# Fitting a minibinder to holo-[acyl-carrier-protein] synthase

This site on bacterial holo-[acyl-carrier-protein] synthase posed a mixed chemical problem: hydrophobic side chains lay among charged ones, most of them basic. A binder had to cover the greasy surface without cutting those charges off from water and leaving them unpaired.

Target sequence: MEIGVDCIPISRFKNIEKNKNLLKKIFTEKEMEYCLKRKPSKQHFAVRFAAKEAILKALYPLNIILPLNQIEILNQEKTGQPYVNIKNLPKKLNIKLSLSHAGNMAIAHALIYK

Starting minibinder, 73 residues: DAELKRRVREFIDSYHAIAVEKIRLDPANDPNITQAELDRKLADLDRKEQELDKAAAAGGYTLEELSKVFKGQ

Structure prediction before any mutation:
């Protein structure tokens, strides 16, 4: 069982919409659609970035690395619960995710288990 | 196989570091940075990223394909 945590100031994402190339390097099209439909968008981008960082930290002891835009953070339509979509994740790995923000900080926890 | 995994890891780590640095470049975190200095730093990061893109393409890799090397197959 592996755990990762990350936090980042939401203000770091104040102008992220202006940098389309950076958006595409970090986020998937589905993530961008979700975040850009919500105003302000910065908190939604920030928490997804923290989630990807938390996941990478949890994957590190397993000798697994992935580009940021290959880790997709989505929300269940009915519950709003975050979940992770990774196309090439080794089978038998499960990822649970918890996201929060308070004031200017976004935080994410990732739990990876078999 | 080990050499391939090492090179792929270097590409992914380099792309990650560039993305993090672009996000870290925030006027609120360095009140003494001018707009010209910020633009210059961002342009330098863009140039480094373009060189990584060229190197990955020359080796026949996309970022998606780079991640497949760590499947453990």
């Amino acid at each position: 069982m592996e755990i990762g945590v990350d936090c980042i100031p939401i203000s770091r994402f104040k102008n992220i919409e202006k940098n389309k190339n950076l958006l595409k390097k970090i986020f998937t099209e589905k993530e961008m659609e979700y975040c850009l439909k919500r105003k302000p968008s910065k908190q939604h981008f920030a928490v997804r970035f923290a989630a990807k960082e938390a996941i990478l930290k949890a994957l590190y002891p397993l000798n697994i690395i992935l580009p940021l835009n290959q880790i997709e953070i989505l929300n269940q339509e009915k519950t709003g619960q975050p979940y992770v979509n990774i196309k090439n994740l080794p089978k038998k790995l499960n990822i649970k995710l918890s996201l929060s923000h308070a004031g200017n900080m976004a935080i994410a926890h990732a739990l990876i288990y078999k | 196989d080990a050499e391939l995994k090492r090179r792929v890891r270097e590409f992914i780590d380099s792309y990650h570091a560039i993305a993090v640095e672009k996000i870290r470049l925030d006027p609120a975190n360095d009140p003494n940075i001018t707009q010209a200095e910020l633009d210059r730093k961002l342009a330098d990061l863009d140039r480094k990223e373009q060189e990584l893109d060229k190197a990955a393409a020359a080796g026949g890799y996309t970022l998606e394909e780079l991640s497949k090397v760590f499947k453990g197959q």

Every structure and every change in binding described here was computed, and none was measured. Each mutant was made from, and compared with, the best design up to that point, called the parent. Mutated positions always belong to the binder.

1. E49K+E64R reversed two charges. Glu49 had hydrogen-bonded to target Asn21 and rested against target Lys25, while Glu64 formed a salt bridge with target Lys87. The pair was predicted to diminish binding sharply, and no reliable complex emerged. Positive charges facing lysines probably caused repulsion, though neither mutation was tested alone.

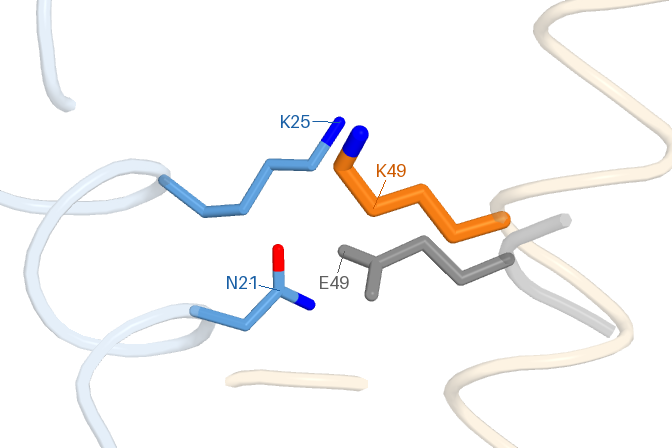
E49K overlaid on the parent's pose, with the old side chain gray, the new one orange, and target Asn21 and Lys25 blue. These views use one predicted model apiece and draw its polar contacts as dashes; only those that persist from model to model count as bonds in the text.

2. H16L replaced a helix 1 histidine that hydrogen-bonded to target Glu53 and touched target Leu68. This was expected to hurt badly, leaving the binder's placement uncertain. Leucine offers hydrophobic bulk but no side-chain hydrogen bond, so it may have left the glutamate without a partner.

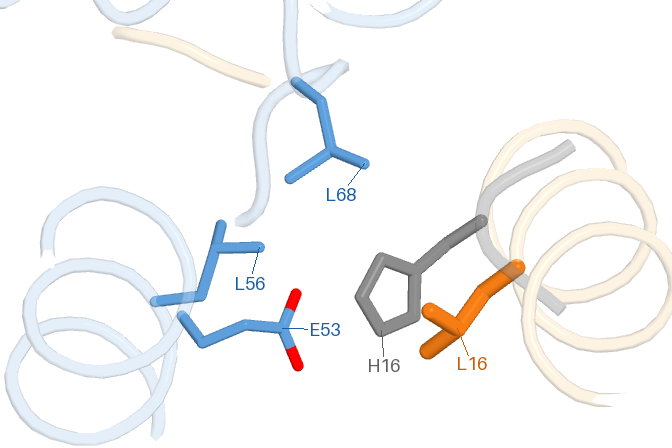
H16L overlaid on the parent's pose, beside target Glu53, Leu56 and Leu68.

3. L63I moved the branch point of a helix 3 side chain lying against target Pro67. Predicted binding diminished. Isoleucine still touched the proline, so the contacts did not explain the loss.

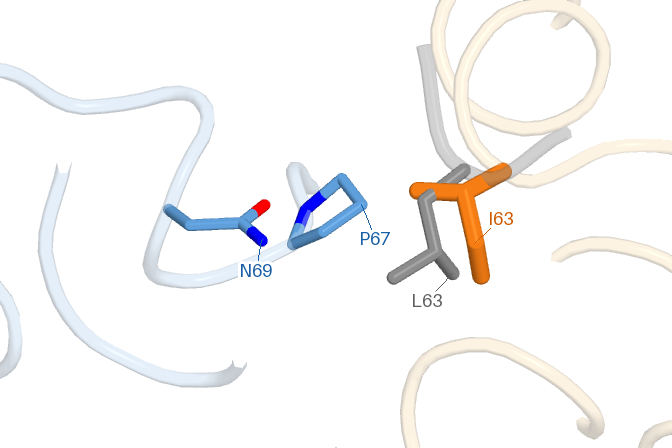
L63I beside target Pro67 and Asn69.

4. I12V+D53L shortened Ile12, which sat against target Ile65 and Pro67, and replaced Asp53, the helix 2 salt-bridge partner of target Lys25. Together they were expected to hurt severely. No dependable pose remained; lost packing, lost charge pairing or both could have been responsible.

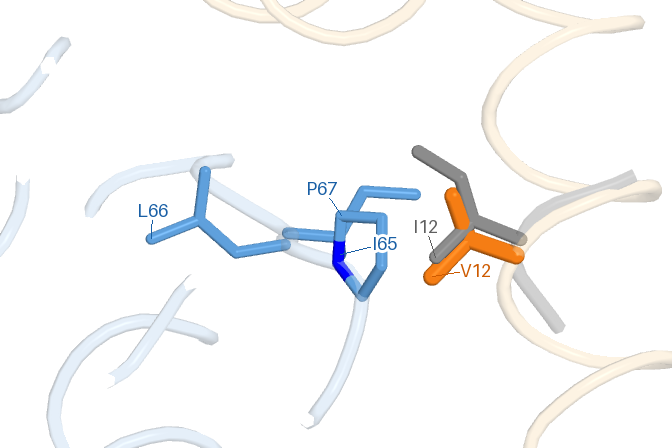
I12V overlaid on the parent's pose, near target Ile65, Leu66 and Pro67.

5. E49D took one methylene out of the helix 2 acid that contacted target Asn21 and Lys25. It was predicted to boost binding, and this mutant became the parent. Asp49 kept the hydrogen bond to the asparagine and now formed a salt bridge with the lysine, while binder Ser67 gained contact with target Pro67. The shorter chain probably held its carboxylate at a better distance for pairing.

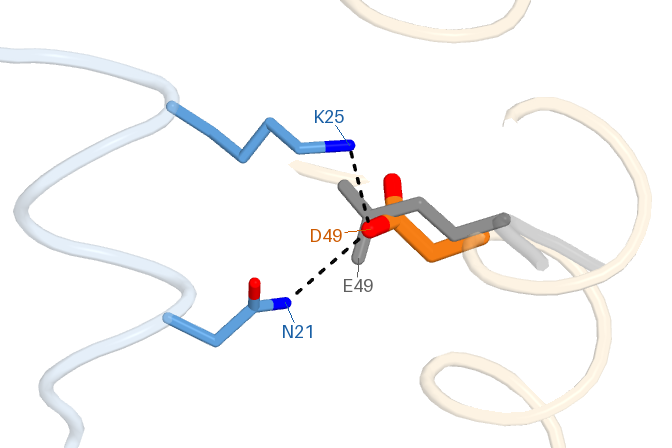
E49D with target Asn21 and Lys25.

6. R24K+D53G changed Arg24, which lay near the similarly charged target Arg12, and Asp53, which paired with target Lys25. Binding was predicted to diminish greatly, and the binder could not be placed with confidence. Lysine preserved the charge at 24, so suspicion fell on glycine, which removes the acid and tends to destabilize helices.

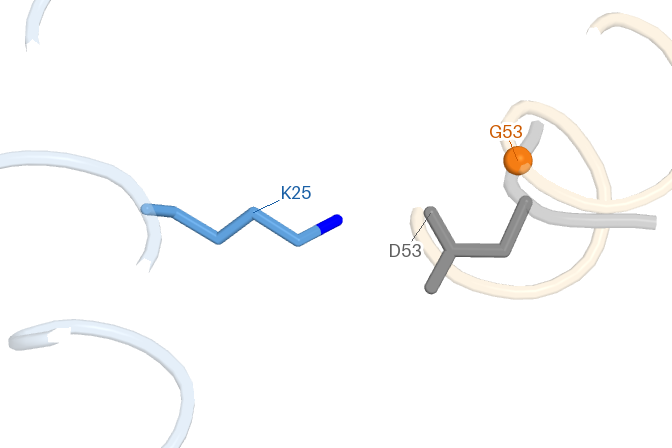
D53G overlaid on the parent's pose, facing target Lys25.

7. Y15Q+I23A altered helix 1, where Tyr15 grazed target Lys25 and Ile23 nestled among target Arg12, Phe13, Ile26 and Phe49. The combination was expected to do serious harm and gave no convincing complex. Alanine probably left that largely hydrophobic pocket underfilled, although losing the tyrosine may also have mattered.

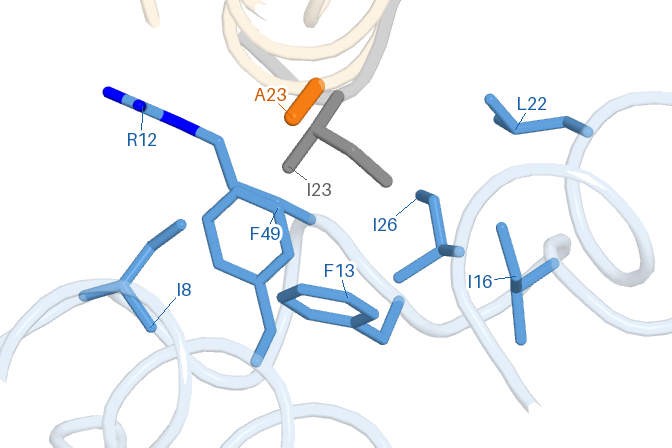
I23A overlaid on the parent's pose, among target Arg12, Phe13, Ile26 and Phe49.

8. I12W+N29I enlarged Ile12, then touching target Ile65, Leu66 and Pro67, and replaced loop residue Asn29, which brushed target Ser11 and Arg12. These mutations were expected to hurt. Trp12 kept only the proline contact, Ile29 found no steady partner, and the binder shifted. Its Arg24 gained interactions with target Asp6, Cys7 and Arg12, but its Ala19 left target Ile26 and its Asp49 lost the hydrogen bond to target Asn21. Tryptophan may have been too bulky for the original fit.

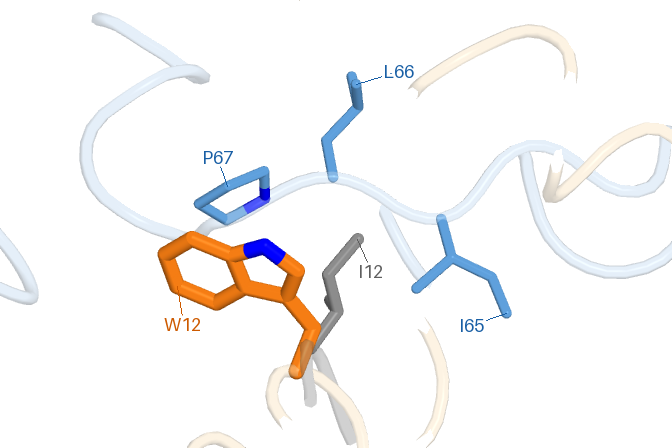
I12W against target Ile65, Leu66 and Pro67.

9. I23F+D49S put an aromatic ring where Ile23 met the pocket around target Phe13 and Phe49, and removed the acid that engaged target Asn21 and Lys25. Predicted binding diminished steeply, with no trustworthy pose. An overcrowded pocket and a missing salt bridge were both plausible causes.

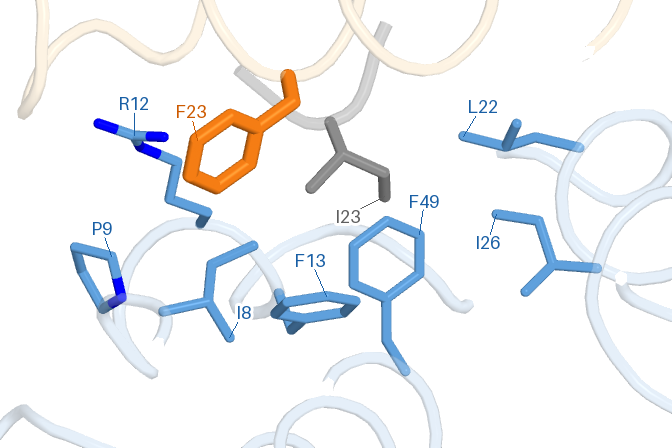
I23F overlaid on the parent's pose, among target Phe13, Leu22, Ile26 and Phe49.

10. S67L enlarged a small helix 3 residue tucked against target Pro67 and Gln70. This single mutation was expected to hurt greatly. The complex became uncertain, suggesting that leucine had too little room there.

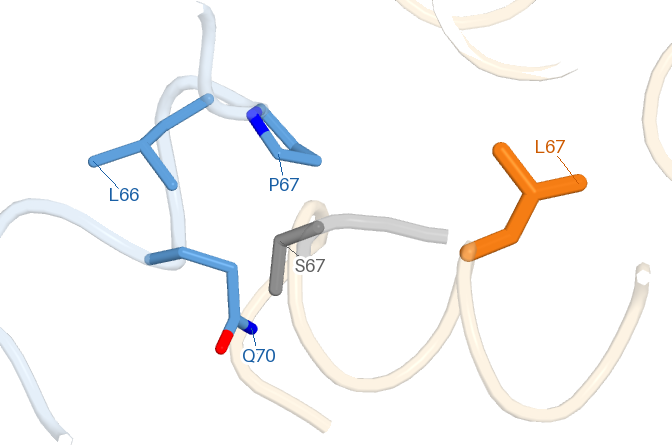
S67L overlaid on the parent's pose, near target Leu66, Pro67 and Gln70.

11. R9S+R24M removed two helix 1 arginines: Arg9 lay against target Ile65, and Arg24 near target Arg12. Predicted binding was essentially unchanged, so the parent stayed. Met24 packed against that target arginine and hydrogen-bonded to it through its own backbone, whereas Ser9 scarcely reached the isoleucine. A gain and a loss may have cancelled.

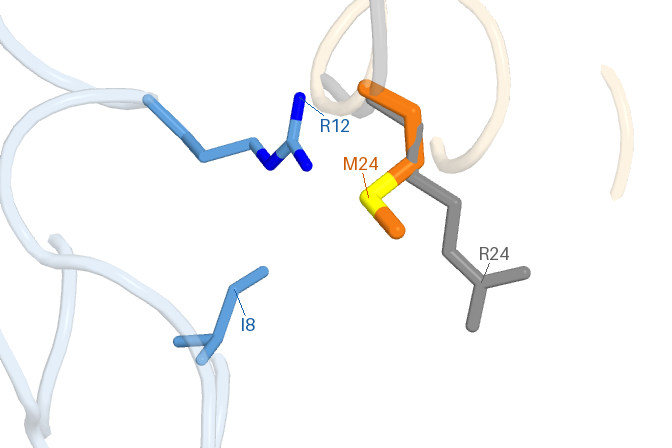
R24M beside target Ile8 and Arg12.

12. R24A+A28D again removed the arginine near target Arg12, and placed an acid at loop residue Ala28, which had skimmed target Lys14. The pair was expected to help, and both mutations entered the parent. Asp28 formed a salt bridge with the lysine, while Ala24 made only glancing contact with the target arginine. Added attraction and relieved repulsion could both have contributed on this basic patch.

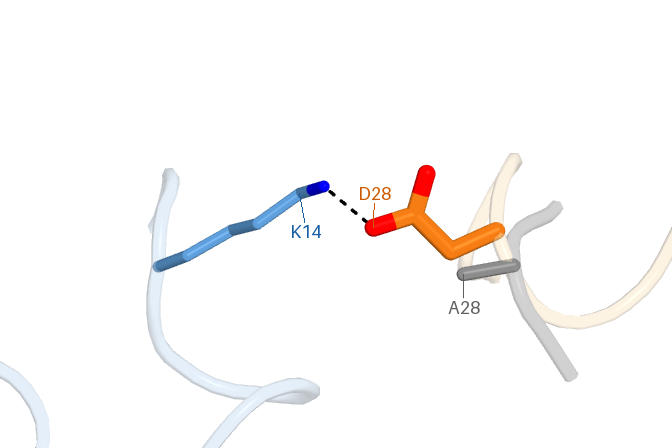
A28D with target Lys14.

13. D53S exchanged the acid paired with target Lys25 for a small, neutral side chain. It was predicted to diminish binding drastically, and no reliable pose was found. With position 53 changed alone, the salt bridge looked important, consistent with the earlier mutants carrying leucine or glycine there.

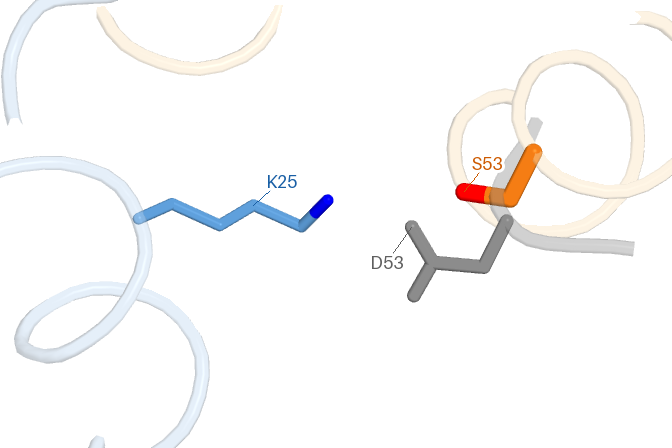
D53S with target Lys25.

14. H16S+D28S replaced the hydrogen-bond partner of target Glu53 and the salt-bridge partner of target Lys14. The expected harm was large, and the binder's position was unresolved. Serine was probably too short to stand in for histidine, but the lost charge at 28 could also have counted.

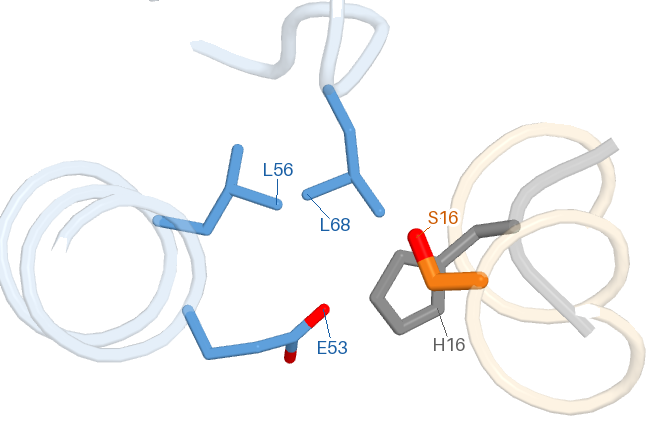
H16S beside target Glu53, Leu56 and Leu68.

15. F70M+K71L changed the end of helix 3, where Phe70 rested on target Ile65 and Lys71 only brushed target Asn63, Ile64, Asn88 and Pro90. A boost in binding was predicted, and the mutant became the parent. Met70 retained the isoleucine contact, and Leu71 settled against target Ile64, Leu66 and Asn88. Binder Arg9 gained a hydrogen bond to the backbone of target Asn63 as binder Gly72 lost one, and binder Ile12 and Gln73 picked up target Leu66 and Asn88, respectively. Leucine plausibly suited this hydrophobic patch better than lysine, though methionine's share was unknown.

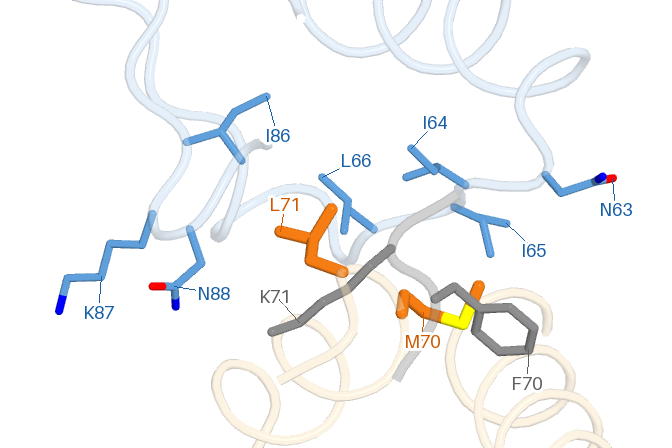
F70M+K71L near target Ile64, Ile65, Leu66 and Asn88.

16. D13M+K68R altered two peripheral residues, Asp13 just reaching target Ile65 and Lys68 just reaching target Asn88. Little change in binding was predicted, and neither mutation was kept. Met13 remained marginal, while Arg68 approached the positive charge of target Lys87 without an evident penalty.

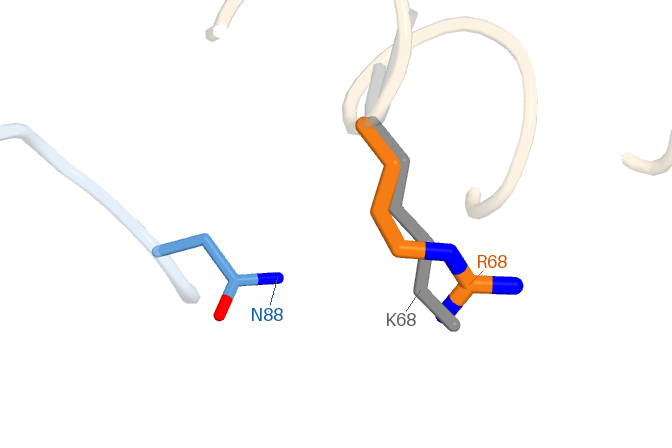
K68R beside target Asn88.

17. I23A+L71K shrank Ile23, whose pocket now included target Leu22, and restored lysine where Leu71 met target Ile64, Leu66 and Asn88. This was expected to hurt severely, and no credible complex resulted. Both mutations probably sacrificed hydrophobic packing, but their effects could not be separated.

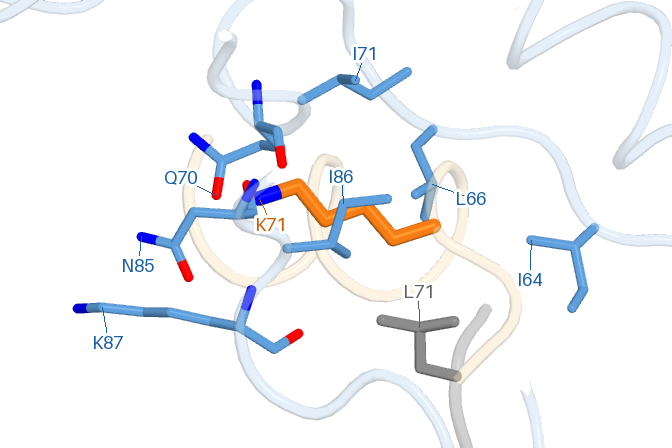
L71K overlaid on the parent's pose, near target Ile64, Leu66 and Ile86.

18. K68R alone replaced the helix 3 lysine that grazed target Asn88. It was expected neither to help nor to hurt, and the parent was retained. Arginine again lay near target Lys87, perhaps screened by water. Comparison with mutant 16 suggested that D13M had also been roughly neutral.

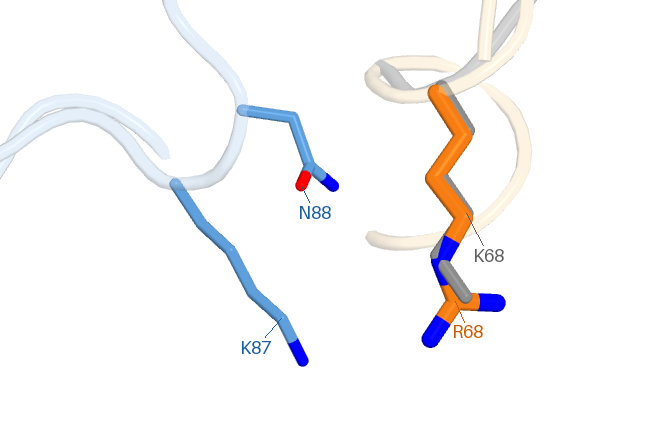
K68R beside target Lys87 and Asn88.

19. R9Q+D13E replaced Arg9, which hydrogen-bonded to the backbone of target Asn63 and lay on target Ile65, and lengthened Asp13 at the fringe of that isoleucine. Predicted binding held about level, leaving the parent in place. Gln9 kept the packing without the hydrogen bond, and Glu13 stayed peripheral, so that bond seemed dispensable.

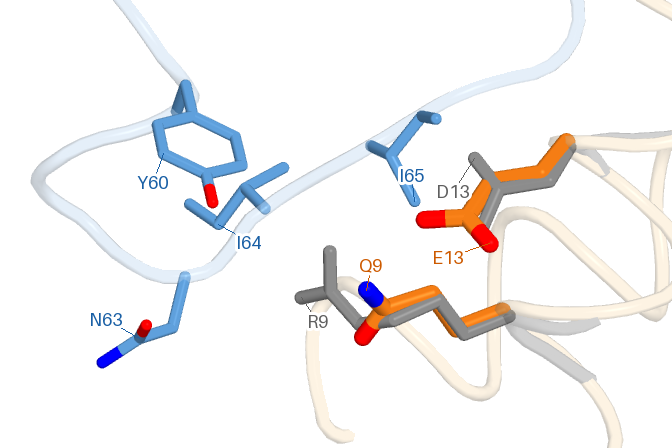
R9Q+D13E near target Tyr60, Asn63, Ile64 and Ile65.

The best design was mutant 15, carrying R24A+A28D+E49D+F70M+K71L. It was predicted to bind far better than the starting design, with a confidently modelled interface.

Final sequence: DAELKRRVREFIDSYHAIAVEKIALDPDNDPNITQAELDRKLADLDRKDQELDKAAAAGGYTLEELSKVMLGQ

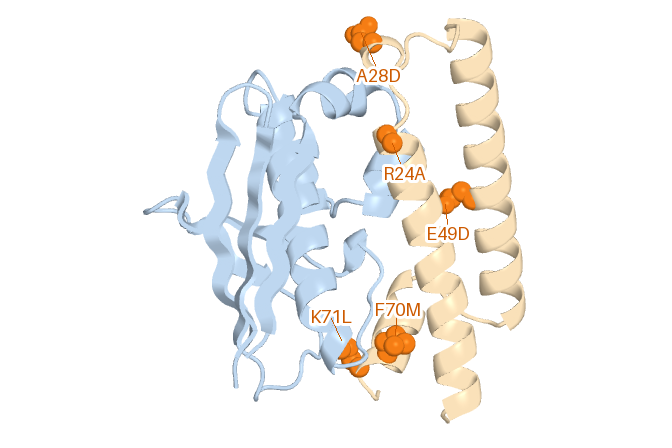
The final complex, with the target pale blue, the binder pale orange, and side chains that differ from the start as orange spheres.

For this target, the predictions favored hydrophobic packing flanked by acids facing the target's lysines. Binder Asp49 and Asp53 paired with target Lys25, binder Asp26 and Asp28 with target Lys14, and binder Glu64 with target Lys87. Single mutations supported Asp49 and Asp53 most directly, along with His16 as a hydrogen-bond partner for target Glu53.

The preferred packing came from medium-sized binder side chains: Ile12 and Leu63 against target Pro67, Ile23 in the pocket by target Phe13 and Phe49, and Met70 with Leu71 along target Ile64 to Leu66. Binder position 67 favored small serine over leucine, whereas 9, 13 and 68 tolerated the substitutions tried. The predictions argued against removing the His16 hydrogen bond, neutralizing Asp53 or placing isoleucine at 63. On the less direct evidence of double mutants, they also discouraged resizing Ile12 or Ile23 and turning the acids at 49 and 64 into bases.